Mutating a minibinder against a leucine rich repeat variant

The target is a leucine rich repeat variant from Acidithiobacillaceae, possibly one domain of a larger protein. Its site is mostly helical, with hydrophobic and aromatic side chains alongside charged ones, including several loop arginines.

Target sequence: MQENANDLLEPWPSLELAARLDWALSPKLPAPYRQALLQEQWVQTRCYFARRTDLRPAEVEHFCKDPDYVVRLCMAKRPDLSPEQVAALCRDKDPNVRYAIARNALLSAEQRRQLLEDKDELVRQAAQKGPRPSQTRCRPGQVALYR

The starting minibinder, 82 residues long: MVSKEKLEEVKKEVVKKMKEILEKAKELDEDNFMMANYVVKMLEKYENPTKEELEFYVRFIIDFLNVSKEDKEELKNLLNEL

Backbone model:
Amino acid sequence: MQENANDLLEPWPSLELAARLDWALSPKLPAPYRQALLQEQWVQTRCYFARRTDLRPAEVEHFCKDPDYVVRLCMAKRPDLSPEQVAALCRDKDPNVRYAIARNALLSAEQRRQLLEDKDELVRQAAQKGPRPSQTRCRPGQVALYR
Amino acid sequence: MVSKEKLEEVKKEVVKKMKEILEKAKELDEDNFMMANYVVKMLEKYENPTKEELEFYVRFIIDFLNVSKEDKEELKNLLNEL
């Protein structure tokens, strides 16, 4: 694909939902659109962007603090979390997030012991099952995503 | 131009089909079930979606779950009523 210095990007708010999702999955995502995705209102689109294997550390940090637990759940499945991010997700208020981090290979033995005593039964079961390997999916024309 | 009543009718059929798909996925794809179930519940509560928005929800479910060819075709056929 050729880049033209005079190309004008359509403003992010003007894009149709399908176009925003296509950009969230694109390996050729322009920098202004990458920035806009951090503030995207539709949770589905943030989830796709949050699953990208090429997120930058600041973007990982941003989505670990997302107000919607579903986005934080996507983050809890990632293999590139810092120990501080893992610890925060272990203490997440939403049991679905704690369930997901309980299955993450980055979980320490101490954190696993704590989650084995979690108030939520499904979180305890997840900690008992142990880590699940990180998996990716790459469809033609799209960036690779963590499943 | 498609009426709001027709869109809501199709949305209800789409949600019903998505719930059937979720029941299959619950047994086969536990990790993605929770995320997909959240999105289906959002759609169920979402009054008066546009056709574009409804199609967006369907695309998400198909991408997140191991949806059979038959279930994909049924979802697409429902959208084609719009």

The binder meets the site mainly through its helices 2 and 3. All structures and binding outcomes here are computed, and nothing has been measured.

1. F56R+Y57L changes helix 3, where binder Phe56 rests on target Leu17, Leu21, Trp42 and Gln44, and binder Tyr57 on Trp42. Honestly, the prediction looks like a big step backward. No reliable bound arrangement emerges, perhaps because both rings are removed and a charge is placed beside a largely hydrophobic patch.

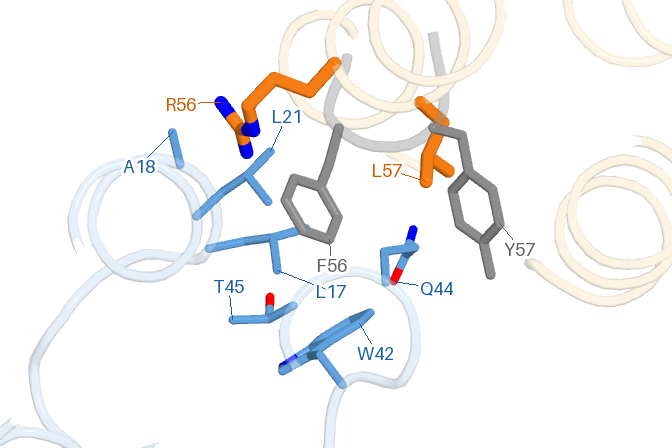
F56R+Y57L near target Leu17, Leu21 and Trp42, with old side chains gray, new ones orange and target residues blue. Each close-up shows one of several predicted models, with close polar atoms joined by dashes; the description keeps to bonds found in a majority of the models.

2. F60Y+D63N alters binder Phe60, which lies against target Gln44 and Tyr48, and binder Asp63, which hydrogen-bonds to Tyr48 and Arg137 and pairs with Arg139. This mutant is predicted to weaken binding. Its placement is uncertain, but either the lost charge or the added hydroxyl could be responsible.

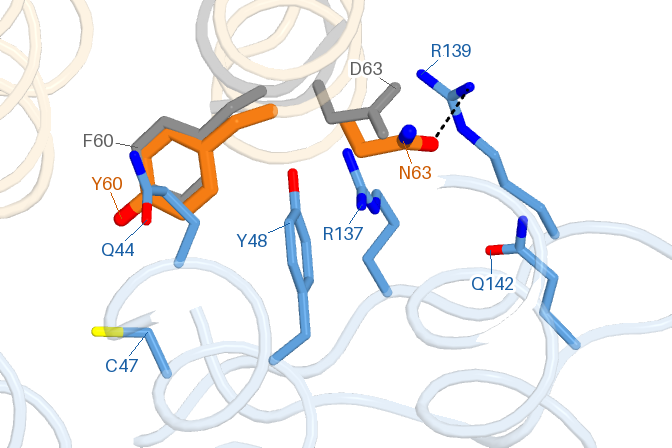
F60Y+D63N near target Gln44, Tyr48 and Arg139.

3. K26E+I62F replaces binder Lys26, which has no lasting target contact, and binder Ile62, which grazes target Arg139. The computed result is roughly affinity-neutral. Neither new side chain engages the target steadily, which probably explains why.

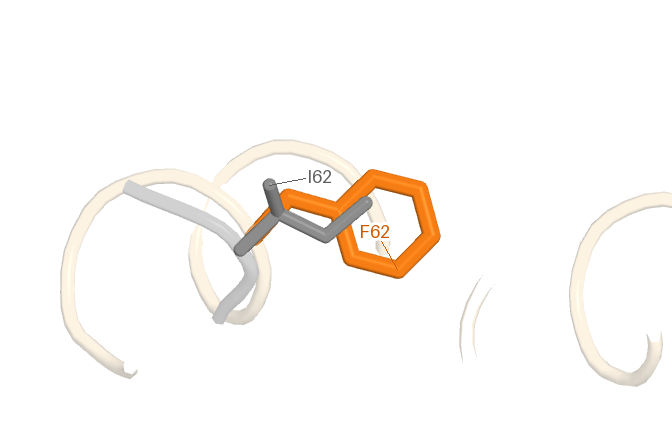
I62F, with no target residue close enough to draw.

4. M34T+E52D+F56Q spans both contact helices. Binder Met34 touches target Leu73, Asn96 and Tyr99; binder Glu52 bonds to the Leu17 backbone near like-charged Glu16; and binder Phe56 covers the patch around Trp42. The predicted verdict is strongly stabilizing for binding, making this the best design so far. Binder Thr34 keeps Leu73 and Asn96, Asp52 stays near Glu16, and Gln56 lies against Leu17, Ala18 and Leu21. Binder Met35 also shifts from target Leu73 and Cys74 to Cys47 and Arg51. Smaller side chains may let the helices settle differently, though no single mutation can be credited.

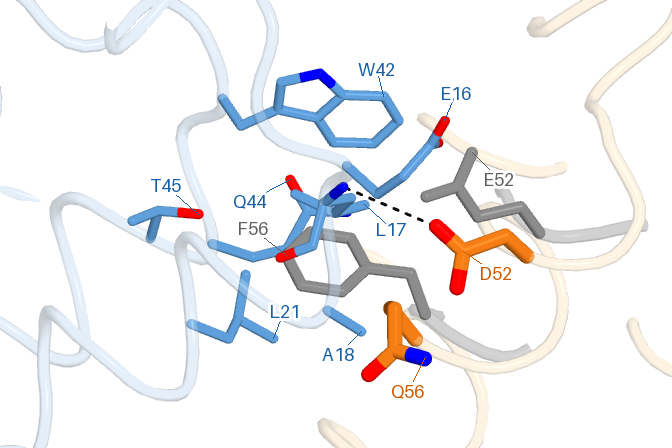
E52D+F56Q near target Glu16, Leu17, Ala18 and Leu21.

5. D31E lengthens binder Asp31, which has a salt bridge to target Arg132 and a backbone hydrogen bond to Lys77. Modelled in complex, this mutant is seemingly a stronger binder, and it is carried forward. The extra methylene apparently lets binder Glu31 keep the bridge while reaching across target Leu73, Lys77, Tyr99 and Ala100.

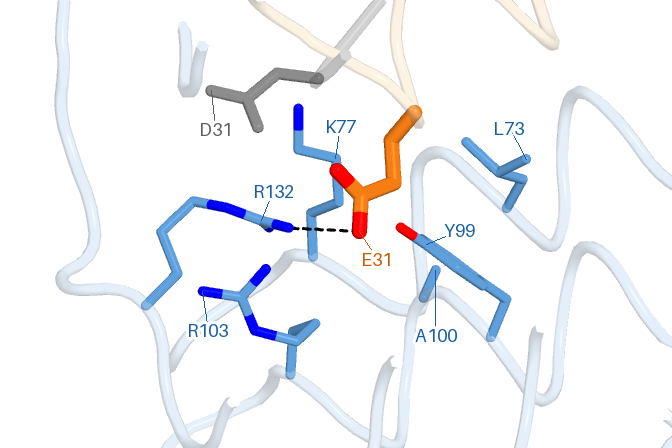
D31E near target Lys77, Tyr99 and Arg132.

6. Q56V+R59S replaces binder Gln56, on target Leu17, Ala18 and Leu21, and binder Arg59, paired with target Asp22. The change sharply decreases predicted affinity relative to the best design so far. Binder Val56 reaches only Leu17, and Ser59 trades the salt bridge for a backbone hydrogen bond to target Tyr48. Both side chains may be too short.

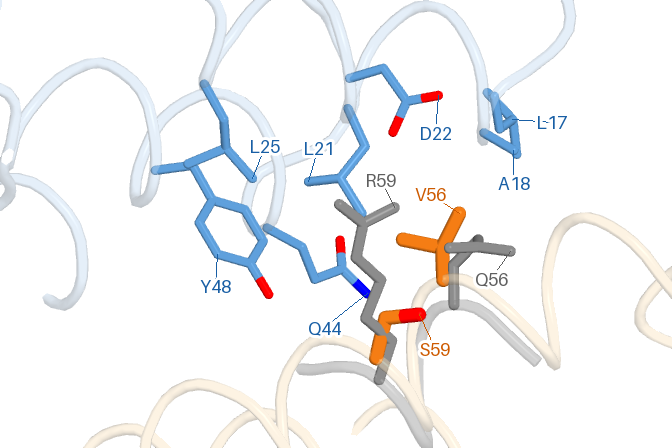
Q56V+R59S near target Leu17, Asp22 and Tyr48.

7. E31R+N32S+F64I changes binder Glu31, paired with target Arg132; binder Asn32, hydrogen-bonded to Arg51; and binder Phe64, against Tyr48 and Arg51. The prediction looks like a major setback. No dependable complex forms in the model, and repulsion between the new arginine and target Lys77 and Arg132 is a plausible contributor.

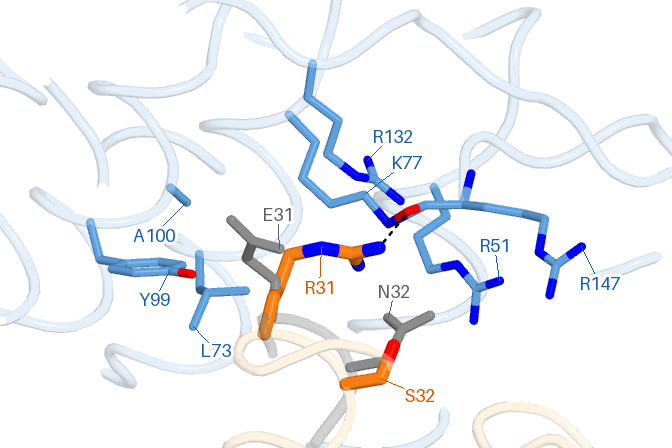
E31R+N32S near target Arg51, Lys77 and Arg132.

8. E31Q+F64L+N66E revisits binder Glu31 and Phe64, with the same partners, and includes binder Asn66, which brushes target Arg147. Binding is predicted to weaken. Binder Gln31 loses the Arg132 bridge and Leu73 contact, while binder Leu64 leaves Tyr48. A new salt bridge from binder Glu66 to Arg147 apparently cannot compensate.

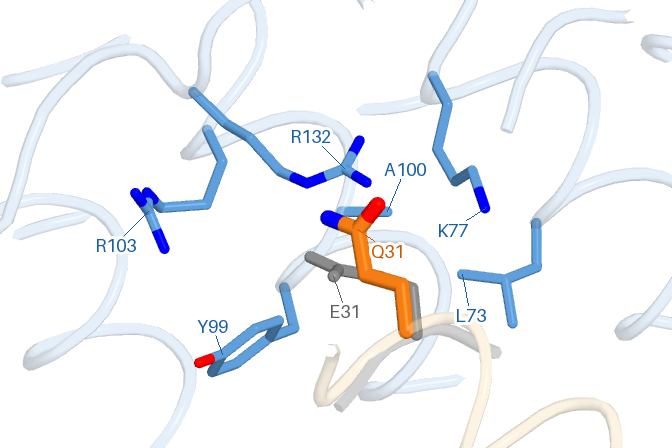
E31Q near target Leu73, Lys77 and Arg132.

9. T34V+Y38F+D52K alters binder Thr34, on target Leu73 and Asn96; binder Tyr38, which bonds to Asp68 and covers Val43, Tyr69 and Val70; and binder Asp52, bonded in the current model to the Leu17 backbone. The mutant is computed to be strongly affinity-reducing. Binder Val34 loses Leu73, Phe38 loses Asp68 and Tyr69, and Lys52 finds no steady partner, even with target Glu16 in the area. The missing hydrogen bonds may account for part of the drop.

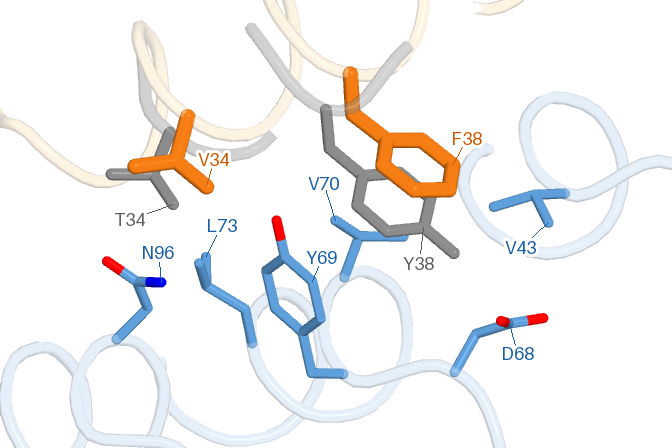
T34V+Y38F near target Asp68, Tyr69, Leu73 and Asn96.

10. E30T+R59D+D63L replaces binder Glu30, Arg59 and Asp63, which form salt bridges with target Lys129, Asp22 and Arg139, respectively. The modelled verdict is heavily destabilizing for binding. The binder cannot be placed reliably, plausibly because these pairings vanish and an acid would now face target Asp22.

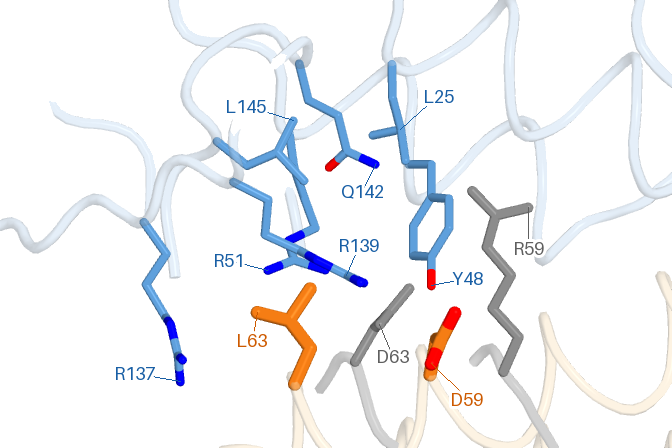
R59D+D63L near target Tyr48, Arg137 and Arg139.

11. L28E+E30L changes binder Leu28, which has no steady partner on the target, and binder Glu30, which contacts target Tyr99 and pairs with Lys129. In the model this is seemingly a stronger binder, and it becomes the best design so far. Binder Leu30 gives up the salt bridge but lies against Tyr99 with a backbone hydrogen bond. Binder Thr34 now bonds to Tyr99 too, and binder Asp29 pairs with target Lys77. Leucine may suit the aromatic ring, although binder Glu28 could help indirectly without touching the target.

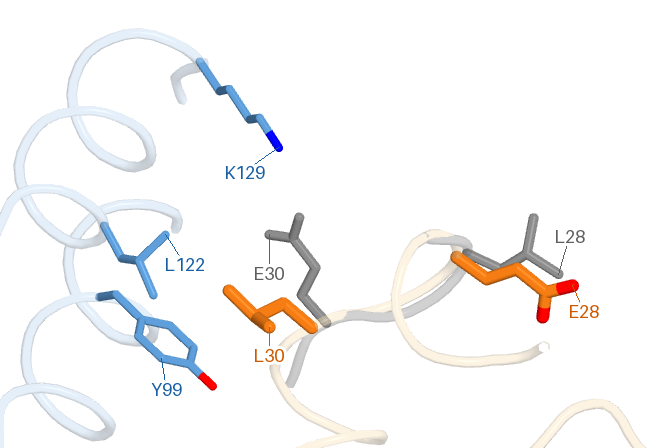
L28E+E30L with target Tyr99, Leu122 and Lys129.

12. N37Q+L43Q+E81K changes binder Asn37, Leu43 and Glu81, none in steady contact with the target. Predicted affinity falls steeply. The new residues also stay clear, so their contacts do not explain it. Binder Asp29, Leu30 and Glu31 each lose an interaction, perhaps because replacing Leu43 with a polar residue unsettles helix 2.

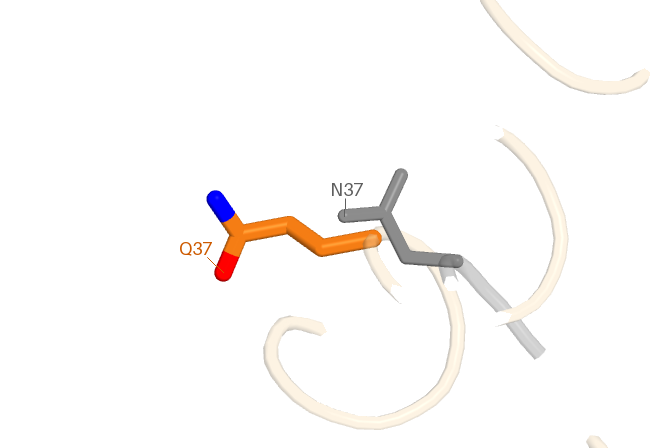
N37Q, with no target residue near enough to show.

13. V14L+M35I+Y46R replaces binder Met35, against target Cys47 and Arg51, along with binder Val14 and Tyr46, which lack steady target contacts. Honestly, the prediction looks like a wash, and the mutations are not kept. Binder Ile35 moves to target Leu73 and Cys74 while binder Phe64 picks up Cys47, possibly an even trade.

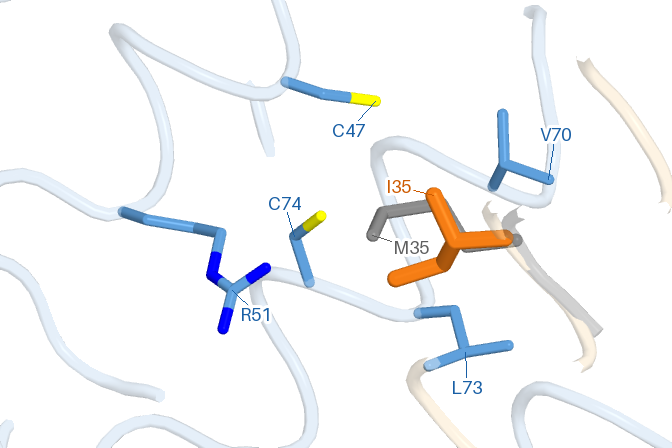
M35I near target Cys47, Arg51, Leu73 and Cys74.

14. N32L+M35R+R59E alters binder Asn32, now bonded to target Arg51 and Lys77; binder Met35, on Cys47 and Arg51; and binder Arg59, paired with Asp22. Binding is predicted to weaken greatly. There is no trustworthy bound structure, but like charges would probably confront target Arg51 and Asp22, and leucine cannot supply asparagine's side-chain hydrogen bonds.

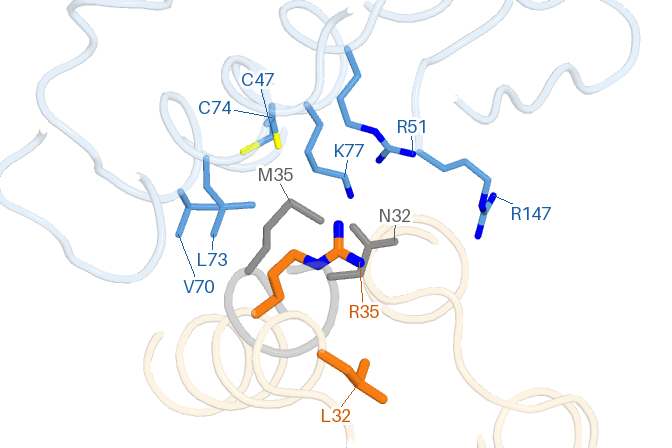
N32L+M35R near target Cys47, Arg51 and Lys77.

15. D52H+Q56Y+F60N changes binder Asp52 and Gln56, both at target Leu17, and binder Phe60, spanning Gln44, Cys47 and Tyr48. The computed result is markedly affinity-reducing. Binder His52 and Tyr56 leave Leu17, though the tyrosine bonds to target Asp22, and binder Asn60 retains only Tyr48. New polar contacts seem a poor substitute for the lost packing.

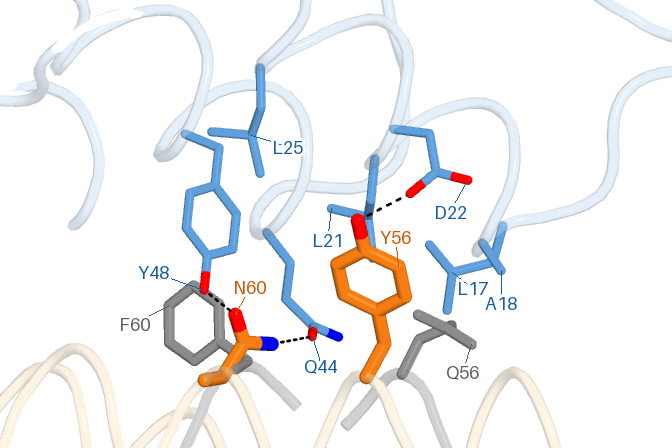
Q56Y+F60N near target Leu21, Asp22, Gln44 and Tyr48.

16. E31Q, alone this time, neutralizes binder Glu31, which pairs with target Arg132 and touches Leu73, Lys77, Tyr99 and Ala100. The predicted verdict is destabilizing for binding. Binder Gln31 loses Arg132 and Leu73, and binder Asp29 loses its bridge to Lys77. Glutamine is about the size of glutamate, so charge appears to matter here as well as reach.

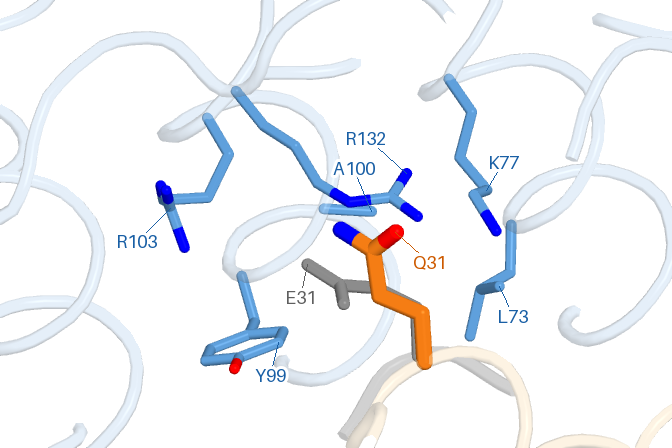
E31Q near target Leu73, Tyr99 and Arg132.

17. L30P+L43Q replaces binder Leu30, which lies against and bonds to target Tyr99, and binder Leu43, which has no steady target contact. The modelled mutant is seemingly a much weaker binder. Binder Pro30 only skims Tyr99 and Lys129, and binder Glu31 slips off Leu73 and Ala100. Proline's restricted backbone may be to blame, but L43Q also appears in mutant 12 and could be the shared cause.

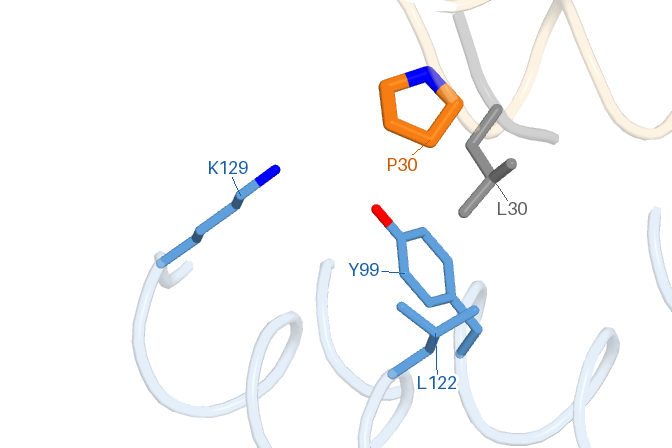
L30P near target Tyr99, Leu122 and Lys129.

The best design overall is mutant 11, which carries L28E+E30L+D31E+M34T+E52D+F56Q. It has a confidently modelled interface and is predicted to bind far better than the start.

Final sequence: MVSKEKLEEVKKEVVKKMKEILEKAKEEDLENFTMANYVVKMLEKYENPTKDELEQYVRFIIDFLNVSKEDKEELKNLLNEL

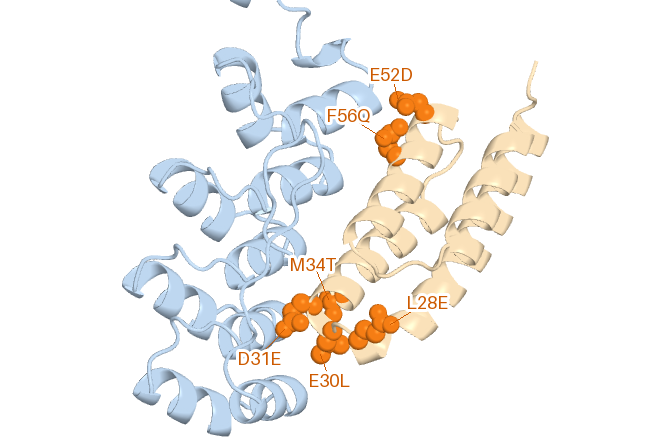
The final complex, with the target pale blue, the binder pale orange and side chains that differ from the start as orange spheres.

So what does this target want? On binder helix 2, the predictions favor glutamate at 31, long enough to pack near target Tyr99 and charged to pair with Arg132. That is the only preference isolated by single mutations, so the rest are more tentative. They favor leucine at 30 and threonine at 34 around target Tyr99, asparagine at 32 for Arg51 and Lys77, a hydrophobic residue such as methionine or isoleucine at 35, and tyrosine at 38 for Asp68.

On binder helix 3, they favor aspartate at 52 and glutamine at 56 by target Leu17, aromatic rings at 57, 60 and 64 along Trp42 and Tyr48, arginine at 59 for Asp22, and aspartate at 63 for Arg139. They disfavor combinations that strip those rings, put positive charge at binder positions 31 or 35, put an acid at 59, or introduce proline at 30 or glutamine at 43.